Designing a nanobody against an archaeal Mrr domain protein

Our target is the restriction endonuclease type IV Mrr domain-containing protein from Candidatus Bathyarchaeota archaeon, possibly just one domain of it.

Target: MASPYIKGRAFEHYVKRKLEAREWIVTRSRGSRGVFDLLAVRNGEIMLIQCKWNNFIDEEERRNLLVKALKAGGIPVLATHINGKVKLIDIRNGKQIKI

Starting nanobody, numbered sequentially: QVQLQESGGGLVQPGGSLRLSCAASGSISGINSYGWYRQDPGKGRELVALIFSDDATAYAGSVKGRFTISRDNAKNTVYLEMSSLKPEDTAVYYCNAERFRRTVDTIYFWGQGTQVTVSS

Co-folded model of the target and the binder:
């Protein structure tokens, strides 16, 4: 049975590939101390994306993502899995983002 | 369960100043942050400023140095002091409060909005 860590890495890769298929330029964050996992850019739009398979982000993680995205002029996004479907959610308003 | 009432909007000339107020009432314990958003016609609401329960603040780059968010806990009121206003700041401004629970269970409360118009 795959560990939560292994599922998280596979999910991050899946999200990255789905965005790239929609012509986003995507890179993985290495030095953000876990504030976001992916940075995606397309036509001047910037998304800072935290990937959480189990649809859970704690208050500190949420705050840090909001603050970092606000500073970058980007959209703070939770990529997650809900009811068998992958969703990207703008955490400023809880609305799903169409990619 | 949470009501937010904005006030202080109006018409001002470029370079002018305004102070927006947001009075919060109801079940306001557990609110982890307040924010100001603004909305241009035909667009979504843009986050402008945040203040957290520990009084830490954050700002959009377009307003940094010109806008200040603050709050008075005794009055349960959040403020946005706006100075050096530009025509680009013209928008409906919304007060927002967030009660965090989990991920998509975050509850968002919104005021009705107040119009700010910056025009000569």
């Amino acid at each position: 049975m795959a560990s939560p860590y292994i599922k998280g890495r596979a999910f991050e890769h899946y999200v990255k590939r789905k965005l790239e298929a929609r012509e986003w330029i995507v890179t993985r964050s290495r030095g953000s101390r876990g504030v976001f996992d992916l940075l995606a850019v397309r036509n001047g739009e910037i998304m800072l994306i935290q990937c959480k398979w189990n649809n859970f982000i704690d208050e500190e993680e949420r705050r840090n993502l909001l603050v970092k995205a606000l500073k970058a002029g980007g959209i703070p996004v939770l990529a997650t899995h809900i009811n068998g479907k992958v969703k990207l959610i703008d955490i400023r308003n809880g609305k799903q983002i169409k990619i | 369960q949470v009501q937010l009432q904005e006030s202080g909007g109006g018409l001002v000339q470029p370079g002018g100043s305004l102070r927006l107020s947001c009075a919060a009432s109801g079940s306001i314990s557990g609110i982890n942050s307040y924010g100001w958003y603004r909305q241009d016609p035909g667009k979504g609401r843009e986050l402008v400023a945040l203040i957290f329960s520990d009084d830490a603040t954050a700002y959009a780059g377009s307003v940094k140095g010109r806008f200040t968010i603050s709050r008075d806990n005794a009055k349960n009121t959040v403020y946005l002091e706006m100075s050096s206003l530009k025509p680009e700041d013209t928008a409906v401004y919304y007060c927002n409060a967030e009660r965090f629970r989990r991920t998509v269970d975050t509850i968002y409360f919104w005021g009705q909005g107040t119009q700010v118009t910056v025009s000569s």

Every structure and every effect on binding here comes from computation rather than experiment.

We begin with phenylalanine in place of Tyr59, in the binder's CDR2. This variant probably binds about as well as the starting design, which remains our baseline. Either ring only grazes the target's Leu70, so the hydroxyl seems to have little to do.

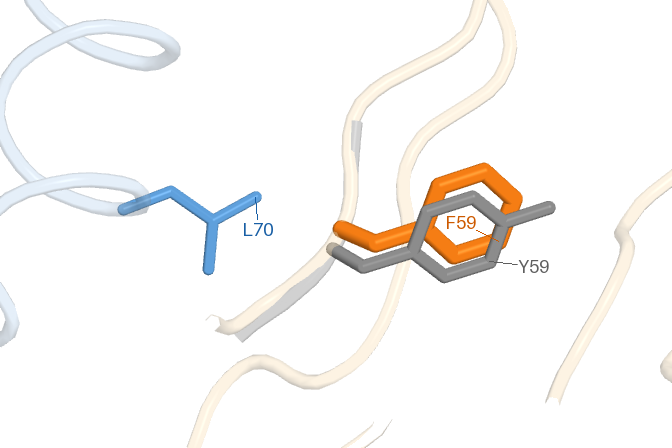
Phenylalanine in place of Tyr59 near Leu70, with the old side chain gray, the new one orange and the target blue. In every panel, a dashed line is a polar contact in that particular model; the text goes by what most predictions agree on, which may be fewer bonds.

Tryptophan in place of Asp54, also in CDR2, is predicted to be highly unfavorable for binding. The aspartate forms a salt bridge with Arg63 on a target helix, which a bulky, neutral indole cannot do. The variant has no reliable modelled position on the target, so blaming the lost charge is an inference. We keep aspartate.

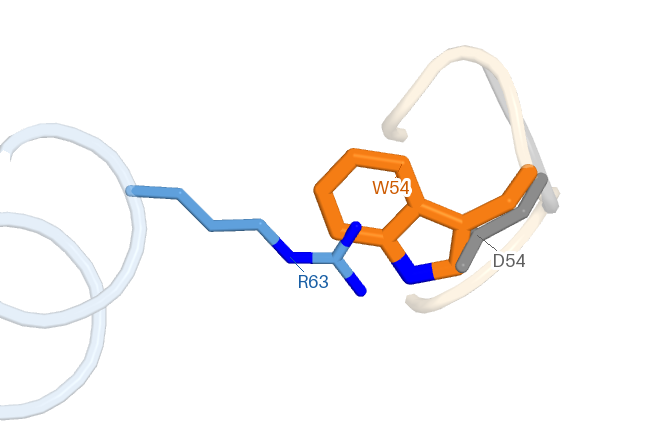
Tryptophan in place of Asp54 near the target's Arg63, with the variant laid onto the earlier design's pose.

Carrying glycine in place of Thr103, in CDR3, the binder forms a predicted interaction far stronger than the baseline's. Threonine rests against the target's Ile57 and Leu78, whereas glycine only brushes them, along with Asn55 and Phe56. But look next door: the binder's Val104 gains a backbone hydrogen bond to the target's Asn55 and settles against its Ile82. Removing the side chain plausibly gives the loop room or flexibility to fit better. This becomes the baseline.

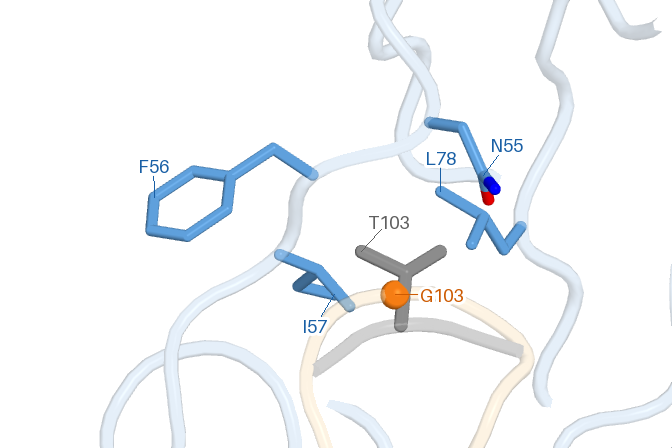
Glycine in place of Thr103, with the target's Asn55, Phe56, Ile57 and Leu78.

With tyrosine in place of Phe100, in CDR3, computed binding is stronger. The ring still lies against the target's Asp58, Glu59 and Arg62, and the residue now hydrogen-bonds to the backbone of Ile57 and Glu59. A hydroxyl suits this spot, it seems, because backbone partners are within reach. In the framework, the binder's Tyr37 also picks up a hydrogen bond to the target's Arg92 backbone. Our baseline now carries Gly103 and Tyr100.

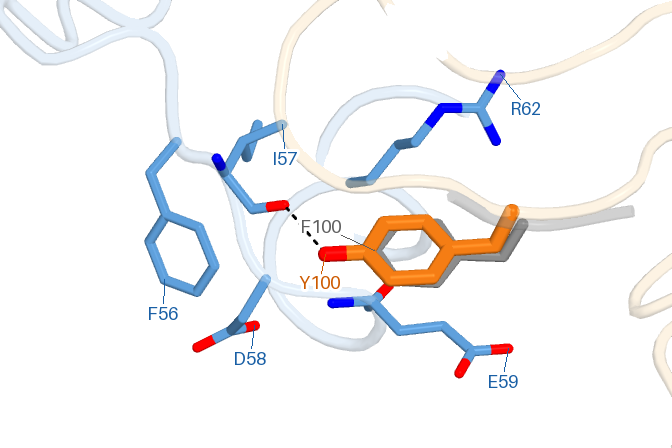
Tyrosine in place of Phe100, beside the target's Phe56 through Glu59 and Arg62.

Serine in place of the binder's Tyr59 is binding-neutral in the prediction. Like the ring, serine only skims the target's Leu70, suggesting that size matters little here. The Tyr37 hydrogen bond disappears at no evident cost, and the baseline stands.

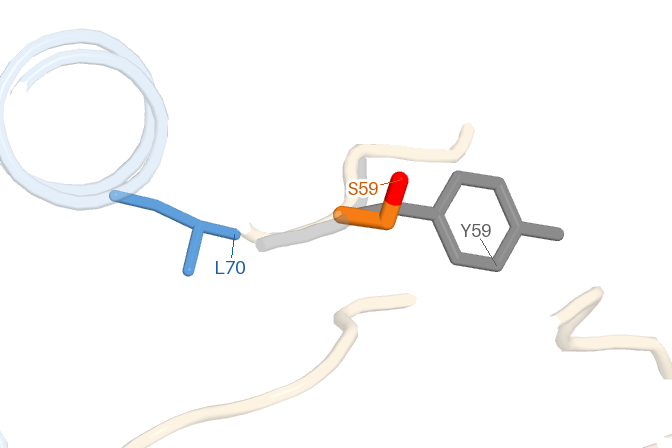
Serine in place of Tyr59, near the target's Leu70.

The variant with valine in place of Ala56, in CDR2, probably binds far worse. Alanine hardly reaches the target's Arg63, while valine presses against it. More contact need not help: a branched, greasy group may crowd the arginine that pairs with the binder's Asp54, although that salt bridge is not seen to break. Alanine stays.

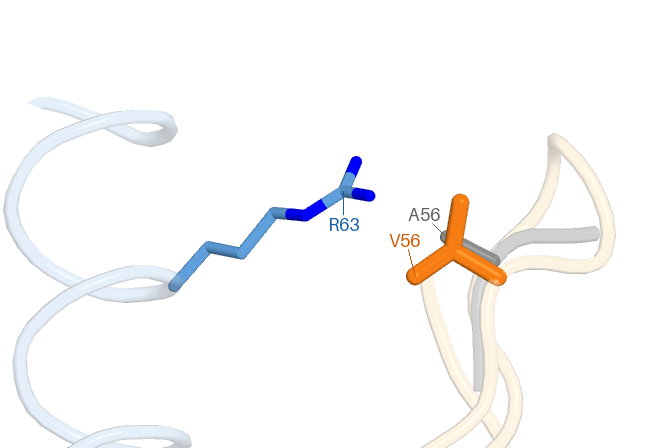
Valine in place of Ala56, next to the target's Arg63.

Serine in place of Thr106, in CDR3, is expected to be unfavorable for binding. Threonine sits against the target's Arg62, and serine, a methyl group shorter, scarcely meets it. The binder's Glu98 gains contact with Arg62, and its Val104 with the target's Leu78, but apparently that does not compensate. We retain threonine.

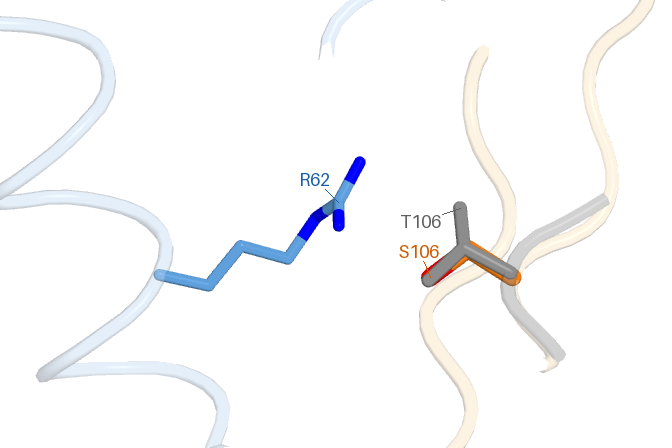
Serine in place of Thr106, beside the target's Arg62.

Carrying valine in place of Ser33, in CDR1, the binder forms a modelled interaction that roughly matches the baseline's. Neither residue has lasting contact with the target. The Tyr37 hydrogen bond again drops out without apparent consequence, and we leave the baseline alone.

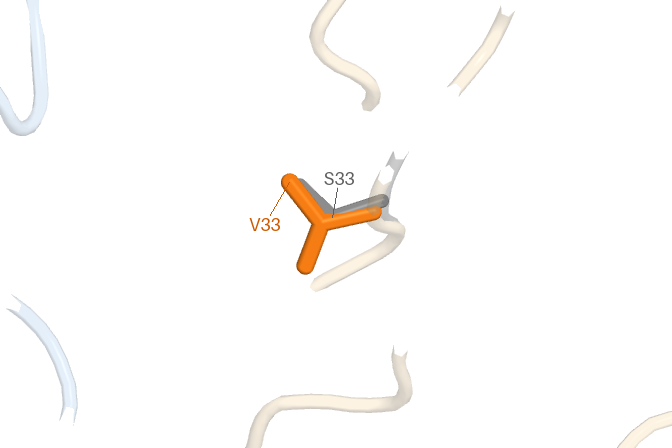
Valine in place of Ser33, with no target residue close enough to draw.

With isoleucine in place of Tyr100, predicted binding is much weaker. Isoleucine still meets the target's Glu59 and Arg62, but it loses Asp58 and cannot make tyrosine's hydrogen bonds to the backbone. The binder's Val104 also loses its bond to Asn55, while its Asn32 gains one to Glu59. Hydrophobicity alone appears insufficient, and tyrosine stays.

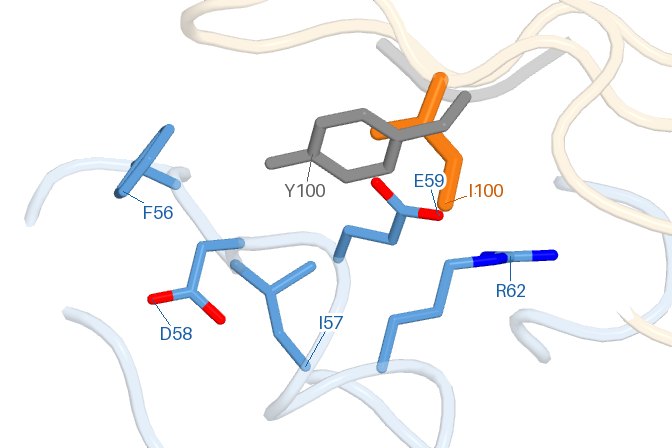
Isoleucine in place of Tyr100, beside the target's Phe56 through Glu59 and Arg62.

Arginine in place of Tyr100 is a large computed loss for binding. It keeps a hydrogen bond to the target's Ile57 backbone and forms a salt bridge with Glu59, but it also brings positive charge close to Arg62. Elsewhere, the binder's Leu50, Arg102 and Val104 lose, respectively, their contacts with Leu70 and Phe56 and the bond to Asn55. Repulsion and the missing ring may outweigh the salt bridge, so we pass on this edit.

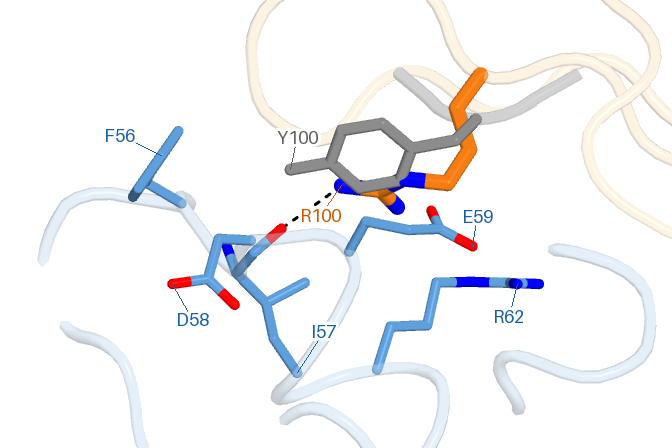
Arginine in place of Tyr100, beside the target's Phe56 through Glu59 and Arg62.

The variant with aspartate in place of Tyr100 probably binds far worse, and is set aside. Its placement on the target is too uncertain to read contacts from. Presumably a short acid cannot cover the surface tyrosine does, and it would face the target's acidic Asp58 and Glu59.

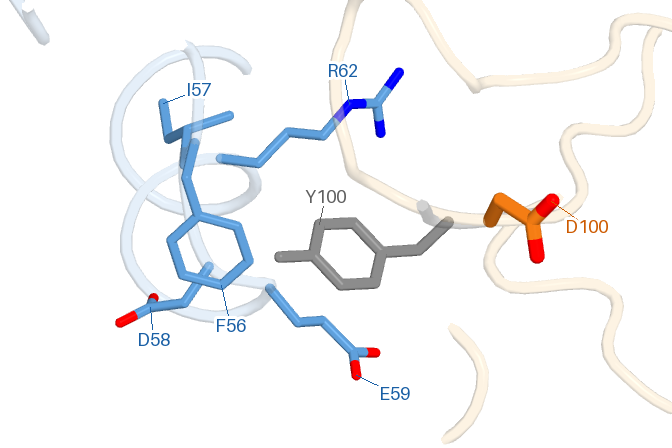
Aspartate in place of Tyr100, with the target's Phe56 through Glu59 and Arg62.

Tryptophan in place of Tyr108, in CDR3, is predicted to be strongly unfavorable. Tyrosine hydrogen-bonds to the target's Arg62 and to the backbone of Ile91 and Gly94. Tryptophan still lies along Arg92, Asn93 and Gly94, but trades those bonds for one to the Arg92 backbone. The binder's Tyr37, Tyr100 and Val104 lose hydrogen bonds too, though Asn32 gains one. The larger ring, lacking a hydroxyl, seems to unsettle the fit, and we keep tyrosine.

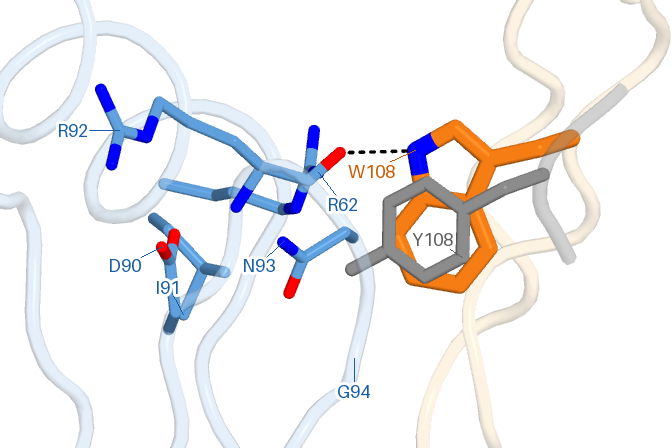
Tryptophan in place of Tyr108, with the target's Arg62 and Asp90 through Gly94.

Carrying glutamate in place of Tyr100, the binder forms a predicted interaction far weaker than the baseline's. As with aspartate, no dependable bound arrangement emerges. Extra length apparently does not rescue an acid where the ring met the target's Asp58 and Glu59, and the baseline holds.

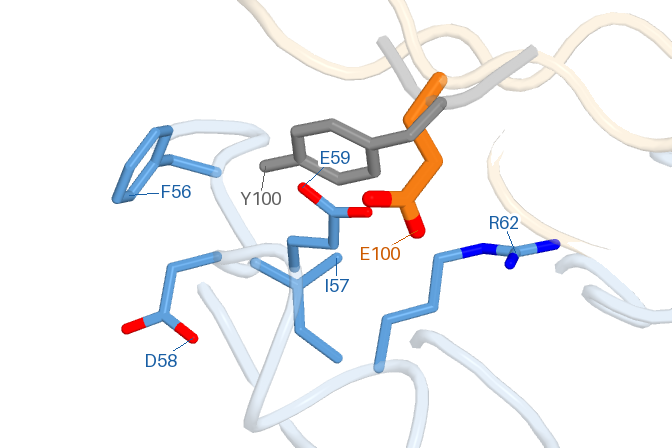
Glutamate in place of Tyr100 near the target's Phe56 through Glu59 and Arg62, with the variant laid onto the earlier design's pose.

With phenylalanine in place of Arg102, in CDR3, modelled binding is much weaker. Both side chains lean on the target's Phe56. The binder's Asn32, Tyr100 and Thr106 gain hydrogen bonds, but its Val104 loses both the bond to Asn55 and the contact with Ile82. That may signal a shifted loop, though the contacts do not fully explain the result. Arginine stays.

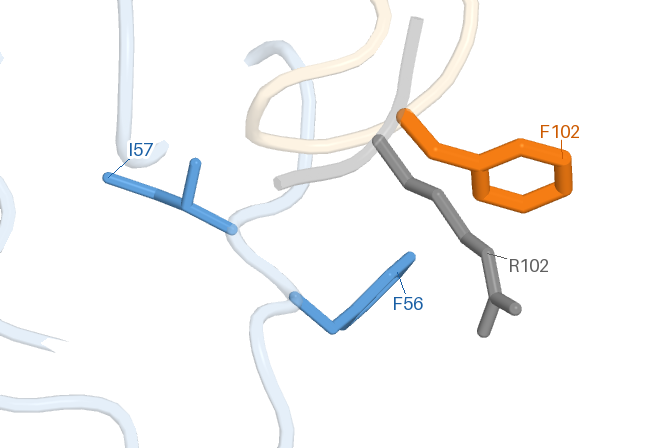
Phenylalanine in place of Arg102, with the target's Phe56 and Ile57.

Methionine in place of Leu50, in CDR2, is a large predicted loss for binding. Leucine nestles against the target's Leu70, while methionine reaches Leu66, a helical turn away. The binder's Asn32 moves onto Glu59, its Tyr100 loses the bond to that residue's backbone, and its Val104 leaves Asn55. Perhaps the longer side chain shifts how the whole binder sits. We keep leucine.

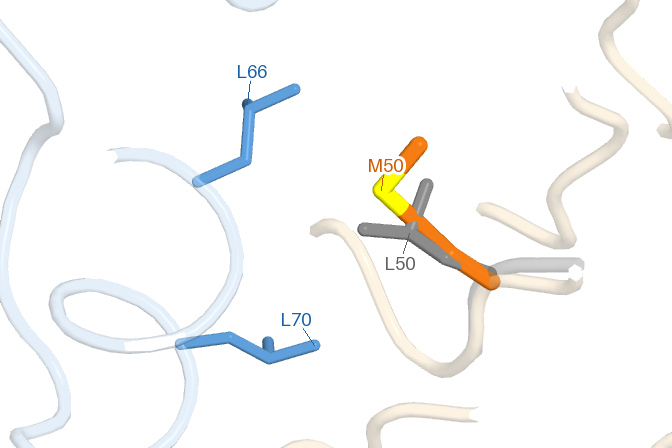
Methionine in place of Leu50, with the target's Leu66 and Leu70.

The variant with methionine in place of Gly103 probably binds far worse. Where glycine makes only glancing contact, methionine lies against the target's Ile57, Leu78 and Ile91. Yet the binder's Val104 loses its Asn55 bond and Ile82 contact, and Tyr100 loses its Glu59 bond, although Asn32 gains one. As with threonine, a side chain here seems to cost the neighboring valine its fit. Glycine stays.

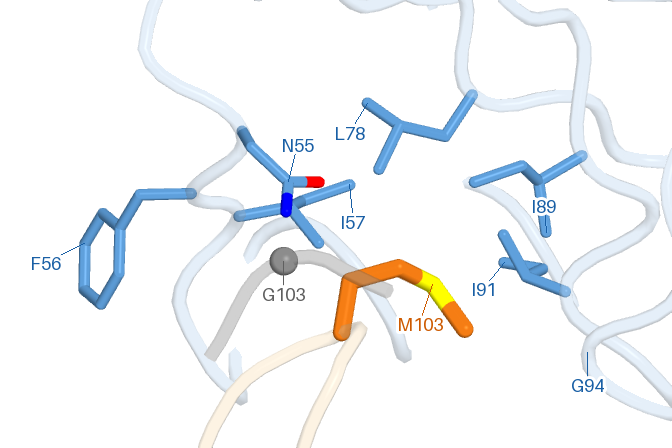
Methionine in place of Gly103, with target residues including Asn55, Ile57, Leu78 and Ile91.

The best design therefore carries glycine in place of Thr103 and tyrosine in place of Phe100. It has a confidently modelled interface and is predicted to bind far better than the start.

Final nanobody: QVQLQESGGGLVQPGGSLRLSCAASGSISGINSYGWYRQDPGKGRELVALIFSDDATAYAGSVKGRFTISRDNAKNTVYLEMSSLKPEDTAVYYCNAERYRRGVDTIYFWGQGTQVTVSS

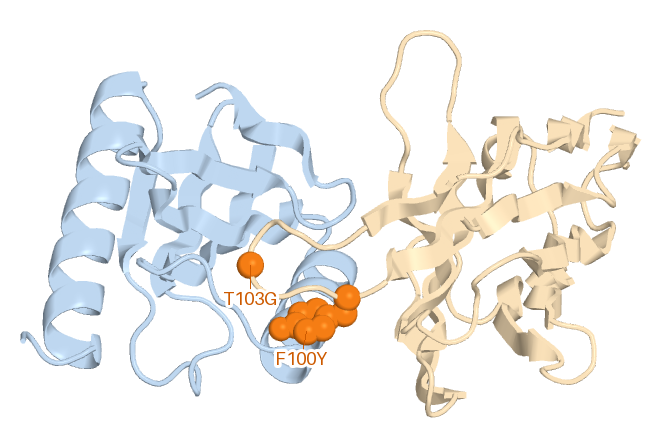
The whole final complex, target pale blue and binder pale orange, with side chains that differ from the start as orange spheres.

So what does this target want? In CDR3, the predictions favor tyrosines at 100 and 108, each pairing a ring with hydrogen bonds to the target's backbone. They favor glycine at 103, which seems to let Val104 engage the target's Asn55 and Ile82, along with arginine at 102 against Phe56 and threonine at 106 against Arg62. Along the target's helix, they favor an acid at binder position 54 for Arg63, a small residue at 56, and leucine at 50 for Leu70. The binder's Glu98 also pairs with Arg62, and its Leu47, Phe52 and Ala58 contribute packing, but these go untested. Binder positions 33 and 59 tolerate the changes tried.

The predictions argue against charged or aliphatic residues at 100, side chains at 103, extra bulk at 54, 56 or 108, phenylalanine at 102, methionine at 50 and trimming 106 to serine. Above all, they discourage adding local contact at the expense of how the rest of CDR3 fits.